Designing a nanobody against a DUF4258 domain-containing protein

Our target is a DUF4258 domain-containing protein from Gammaproteobacteria.

Target sequence: MKVRKTKKWLAENDHLIHATMQKVASHVQREEGEWVLNTITLEGQDIPFKYKRRRRYKSLNGARVDIVYYPDKEVIARMTFEYMKVVKIALS

Starting nanobody, numbered sequentially along the chain: EVQLVESGGGLVQPGRSLTLSCAASGFSLRFSALGWYRQAPGKQRELVAAISVGRATYADSVKGRFTISRDNAKNSIYLQMNSLRPEDTALYYCAALNLITEDLYWGQGTQVTVSS

Every structure and change in binding described here is a computational prediction, not an experimental observation.

We begin in the binder's CDR2 loop with S52T and V53I. Ser52 rests on the target's Phe81, and Val53 on its Asp46 and Ile47. The variant ranks about the same, so we keep the starting design. Both new side chains keep the old partners, suggesting that the added methyl groups find little to do.

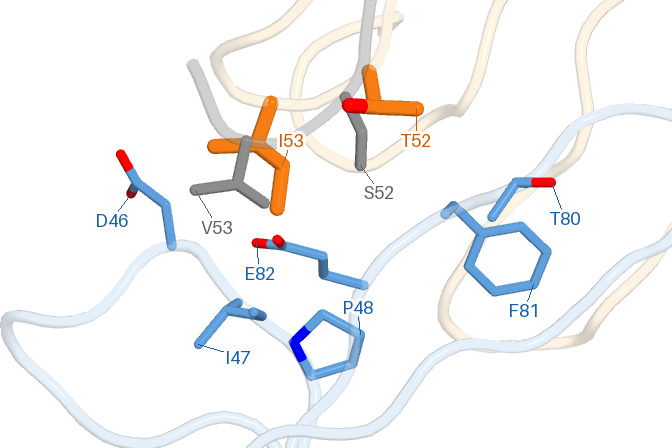
S52T and V53I near target Asp46, Ile47 and Phe81, with old side chains gray, new ones orange and target residues blue. Dashes in these pictures mark polar contacts in a single prediction; the text goes by what most predictions agree on, which may be fewer bonds.

Next come R30K and F31Y in CDR1. Binder Arg30 forms a salt bridge with target Asp46, while Phe31 lies against target Thr41 and Asp46. This pair is predicted to bind worse. Lysine keeps the bridge and tyrosine the packing, so the contacts leave the loss unexplained.

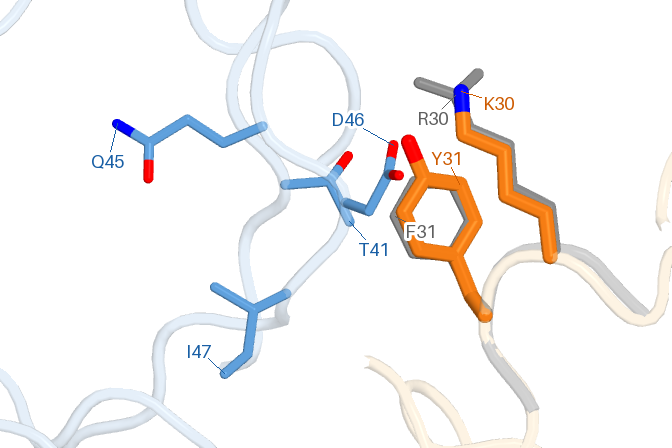
R30K and F31Y beside target Thr41 and Asp46.

F31T changes that same phenylalanine, and R55Y replaces a CDR2 arginine that pairs with target Glu82 but sits near the like-charged Lys73. The calculation disfavors the variant. Tyr55 hydrogen-bonds to the target's Thr80 backbone, while Thr31 makes no lasting contact. Losing the ring at 31, the salt bridge at 55, or both may be responsible.

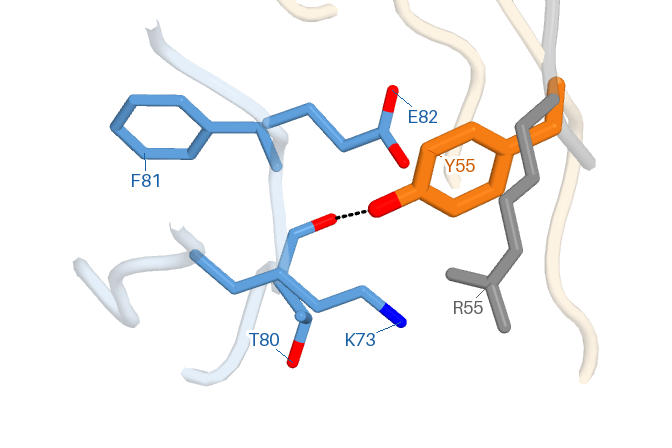
R55Y among target Lys73, Thr80 and Glu82.

Moving to CDR3, we have L99Q and I100M. Leu99 sits against target Pro48 and Phe81, its backbone hydrogen-bonded to Lys50, and Ile100 covers target Val28, Thr39 and Thr41. The result ranks worse. Those contacts survive, and the new residues even reach the target's Glu82 backbone and Ile40. One possible cost is placing a polar amide between nonpolar rings.

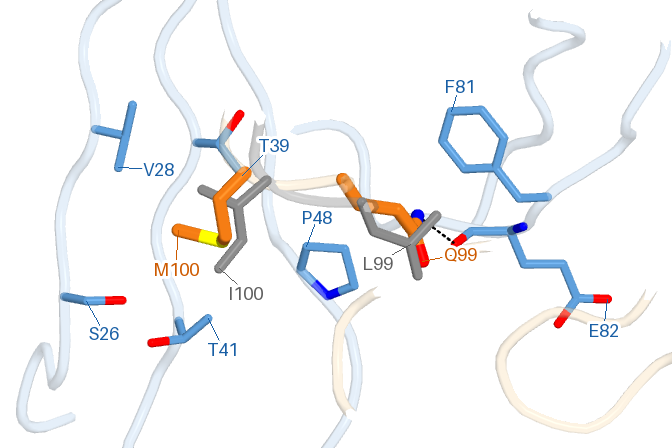
L99Q and I100M with target Val28, Thr39, Pro48 and Phe81.

Now take S52K with L99P, replacing binder residues that both touch target Phe81. These mutations are predicted to impair binding severely. No reliable bound arrangement emerges, so we have no contacts to inspect. Proline could distort CDR3, or lysine could be a poor neighbor for the target's ring.

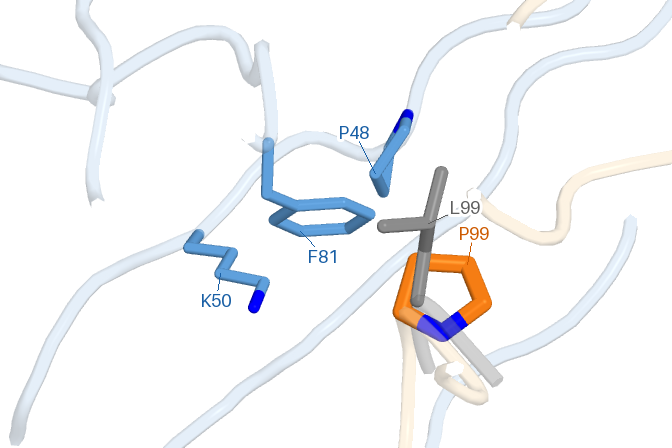
L99P near target Pro48, Lys50 and Phe81.

A33V in CDR1 and S52Q in CDR2 enlarge small residues that lean on target Phe81. The calculation favors this variant, and it becomes the best design so far. Val33 spans target Met79 and Phe81, while Gln52 keeps the Phe81 contact and hydrogen-bonds to the target's Glu82 backbone. Fuller hydrophobic packing and the longer polar reach may both help, though we cannot separate them.

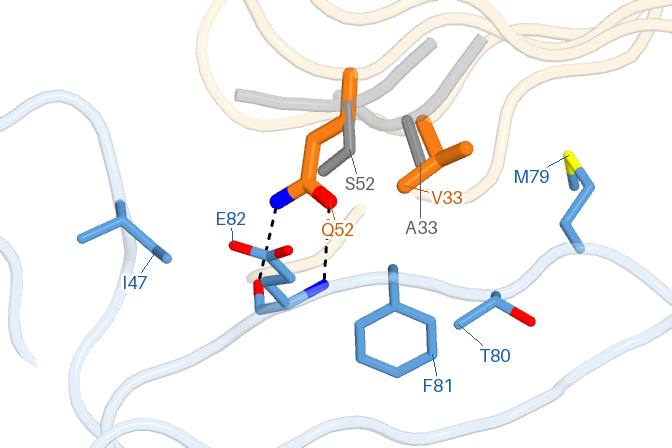
A33V and S52Q against target Met79, Phe81 and Glu82.

Carrying both forward, we try R30Y alone, replacing the binder arginine paired with target Asp46. It is predicted to diminish binding. Tyrosine only grazes the aspartate, and the likely cost is the loss of positive charge near that acidic group.

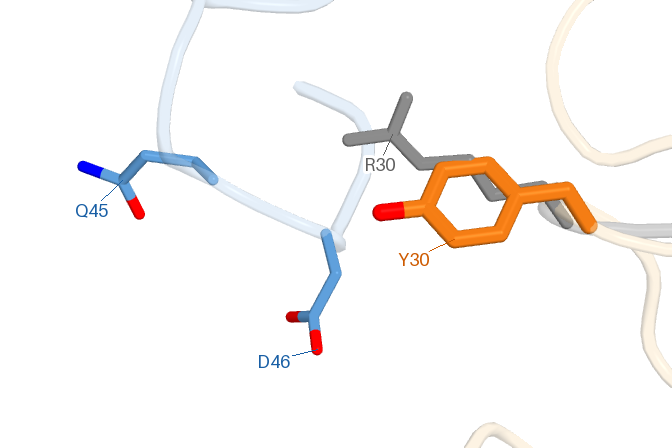
R30Y beside target Gln45 and Asp46.

The next variant combines L34V and L99Y. Leu34 in CDR1 scarcely reaches target Met79, whereas Leu99 nestles against target Pro48 and Phe81. It ranks far worse. Val34 stays marginal, Tyr99 adds a hydrogen bond to the target's Asp46 backbone, and binder Phe31 loses target Ile47. The large ring may disturb neighboring packing, though the change at 34 could also matter.

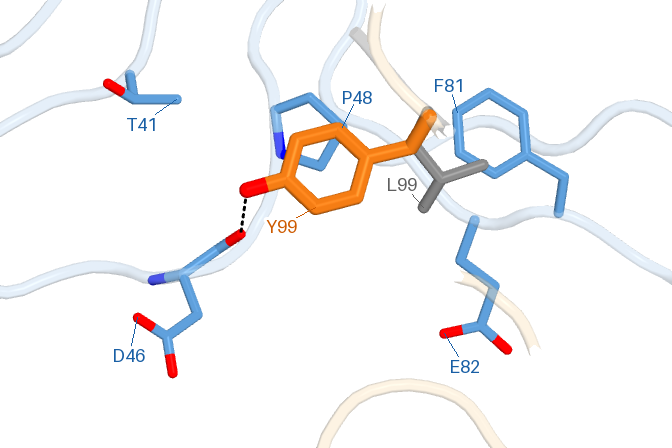
L99Y with target Asp46, Pro48 and Phe81.

What about G35Y with L99D? Gly35 in CDR1 only brushes target Met79, and Leu99 is again the residue on target Pro48 and Phe81. The combination is strongly disfavored by the calculation. The binder cannot be placed with confidence. Plausibly, a charge is costly on that nonpolar patch, or tyrosine cannot fit where glycine was.

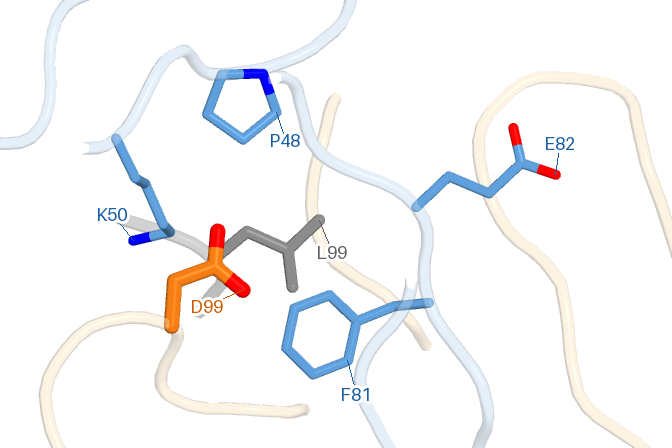
L99D, overlaid on the earlier design's pose, near target Pro48, Lys50 and Phe81.

F31N removes the ring lying on target Thr41, Asp46 and Ile47. Alongside it, E102W replaces a CDR3 glutamate that forms salt bridges with the target's own Arg30 and Lys50, close to its Glu32. This variant is predicted to bind much worse. Asn31 finds no steady partner, and Trp102 lies against target Lys50, Glu74, Ile76 and Phe81. That new packing apparently cannot make up for the lost ring and charge pairing.

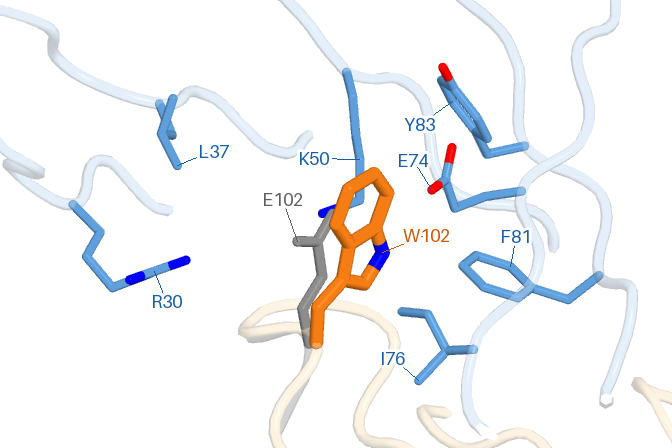
E102W among target Arg30, Lys50, Glu74, Ile76 and Phe81.

We return to the binder arginine that pairs with target Asp46, this time with R30K alone. Predicted binding is essentially unchanged, and arginine stays. Here lysine hardly touches Asp46, so a nearby positive charge may matter more than a close bridge. This also casts suspicion on F31Y in the earlier pair, although the background differs.

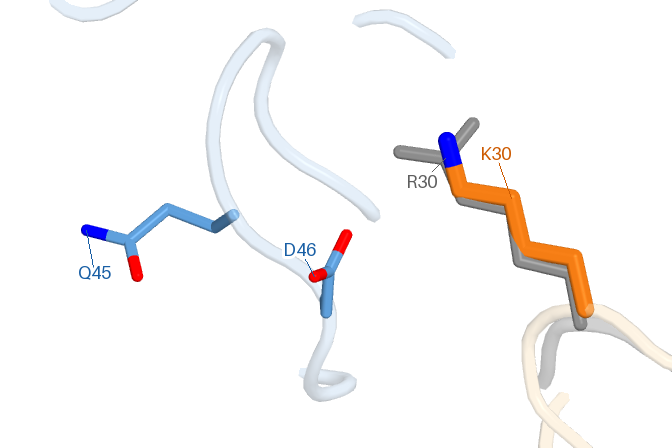
R30K near target Gln45 and Asp46.

L99Y now appears by itself, replacing the leucine on target Pro48 and Phe81. It ranks far worse than the best design so far, so it needs no help from L34V to do harm. Tyrosine keeps the old contacts and adds target Asp46 and Ile47, but binder Phe31 again loses Ile47. The ring may be intruding on space that Phe31 uses better.

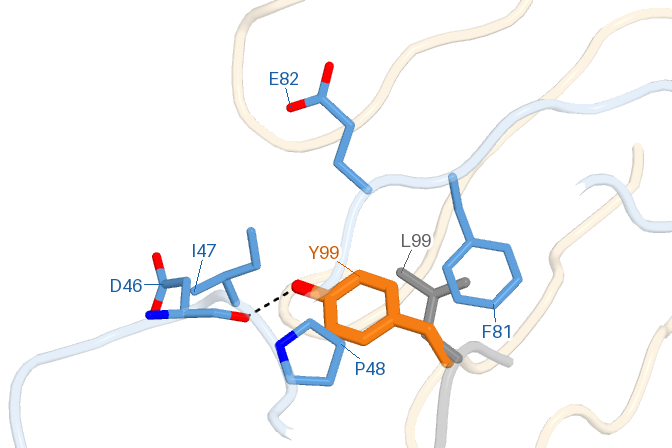
L99Y with target Asp46, Ile47, Pro48 and Phe81.

Consider S28G with E102D. Ser28 in CDR1 has no stable target contact, while Glu102 bridges to target Arg30 and Lys50 near the negative Glu32. The pair is predicted to improve binding, and we carry both forward. Asp102 keeps the salt bridges, lies against target Arg30 and is no longer close to Glu32, although binder Ile100 loses a backbone hydrogen bond to target Thr39. The shorter acid may retain attraction with less repulsion. Gly28 stays off the target but could contribute through loop shape.

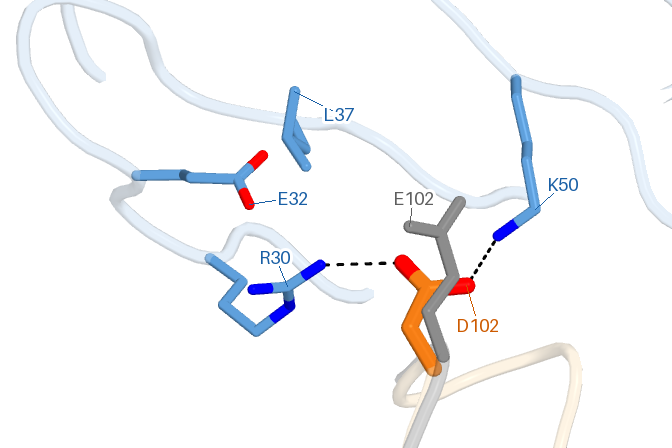
E102D among target Arg30, Glu32 and Lys50.

On this new background come F31N and D102N, altering the ring on target Thr41, Asp46 and Ile47 and the acid paired with target Arg30 and Lys50. The calculation heavily disfavors them. Asn31 only skims the surface, and Asn102 has just a hydrogen bond to Lys50. Asparagine is about aspartate's size, which points to charge at 102, but the missing ring may share the blame.

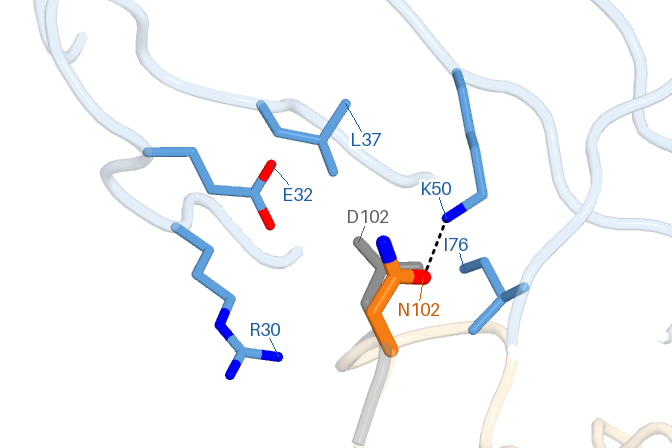
D102N near target Arg30, Glu32 and Lys50.

R30E reverses the charge of the binder arginine, which now engages the target's Gln45 backbone as well as Asp46, and V33L enlarges the valine on target Met79 and Phe81. Together they are predicted to diminish binding sharply. Leu33 keeps its partners, while Glu30 has no persistent contact. Repulsion from Asp46 is a reasonable explanation, though leucine may also fit less well.

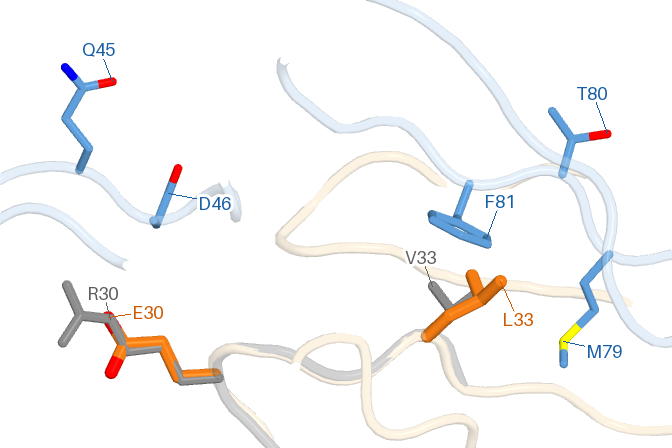
R30E and V33L with target Gln45, Asp46, Met79 and Phe81.

T101V changes a CDR3 threonine whose backbone hydrogen-bonds to target Arg30. This mutation is predicted to boost binding and joins the best design so far. Valine keeps the same bond, so the contacts offer no explanation. Swapping a hydroxyl for a methyl might suit the loop's bound shape, but that is conjecture.

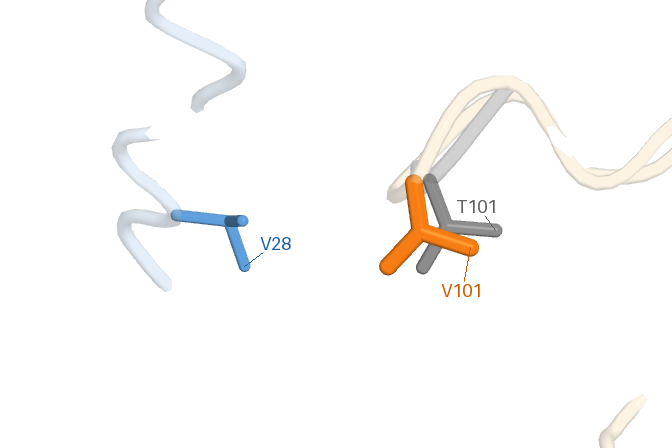
T101V near target Val28.

L99I moves a branch in the side chain that meets target Pro48 and Phe81. The variant ranks worse. Isoleucine retains those partners and the backbone bond to target Lys50. Some packing is gained elsewhere in CDR3, while framework Leu47 loses target Arg78. No clear cause stands out, though branching next to the backbone may suit this site less well.

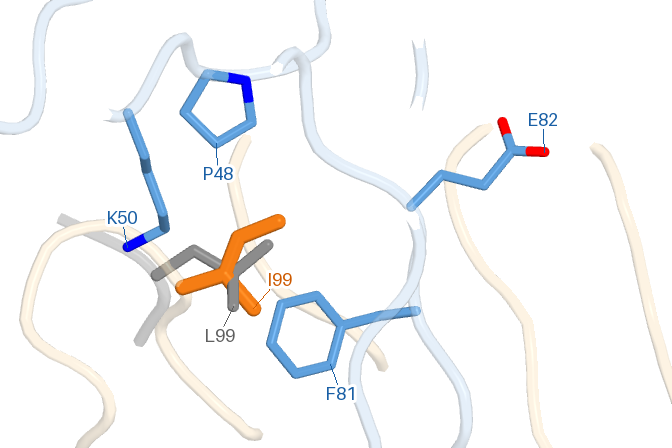
L99I against target Pro48, Lys50 and Phe81.

R30N and D102H replace the binder arginine at target Gln45 and Asp46 and the binder aspartate at target Arg30 and Lys50. This variant is predicted to bind far worse. Asn30 disengages, while His102 hydrogen-bonds to target Lys50 and touches Ile76 without forming salt bridges. Binder Arg55 regains its bridge to target Glu82, apparently too little to offset the lost charge pairing.

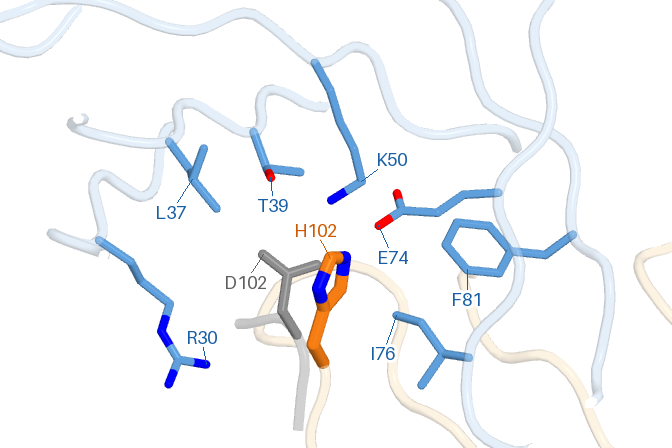
D102H among target Arg30, Lys50 and Ile76.

The best design overall therefore carries S28G, A33V, S52Q, T101V and E102D. It ranks far better than the start, and its interface is predicted with confidence.

Final sequence: EVQLVESGGGLVQPGRSLTLSCAASGFGLRFSVLGWYRQAPGKQRELVAAIQVGRATYADSVKGRFTISRDNAKNSIYLQMNSLRPEDTALYYCAALNLIVDDLYWGQGTQVTVSS

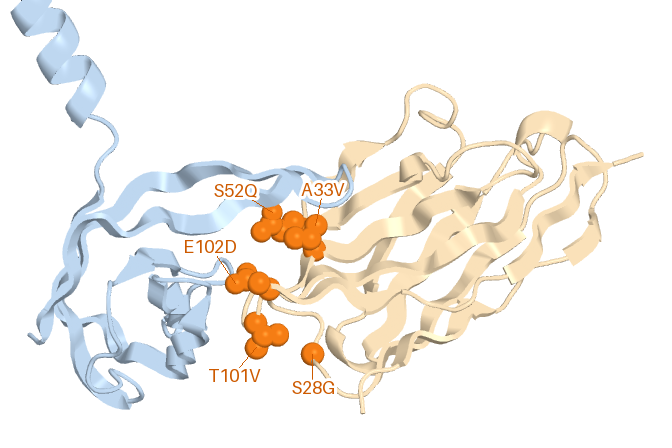
The final complex, with the target pale blue, the binder pale orange and side chains that differ from the start as orange spheres.

So what does this target want? The predictions favor closely fitted nonpolar side chains over its Pro48, Ile76, Met79 and Phe81. The binder supplies Val33, Leu97 and Leu99, supported by Tyr37, Leu47 and Ala50, while Phe31 covers target Thr41, Asp46 and Ile47. Around that packing, they favor a positive residue at binder position 30 near target Asp46, and a short acid at 102 facing target Arg30 and Lys50. Binder Gln52, reaching the target's Glu82 backbone, is favored together with Val33, and Asp102 together with Gly28. Only Val101 earns its gain alone.

The predictions argue against removing the charges at binder positions 30 and 102, putting small polar residues at 31, or replacing Leu99, where even isoleucine falls short. Extra contacts alone do not ensure a better prediction here, and matching shape and charge appears to matter more.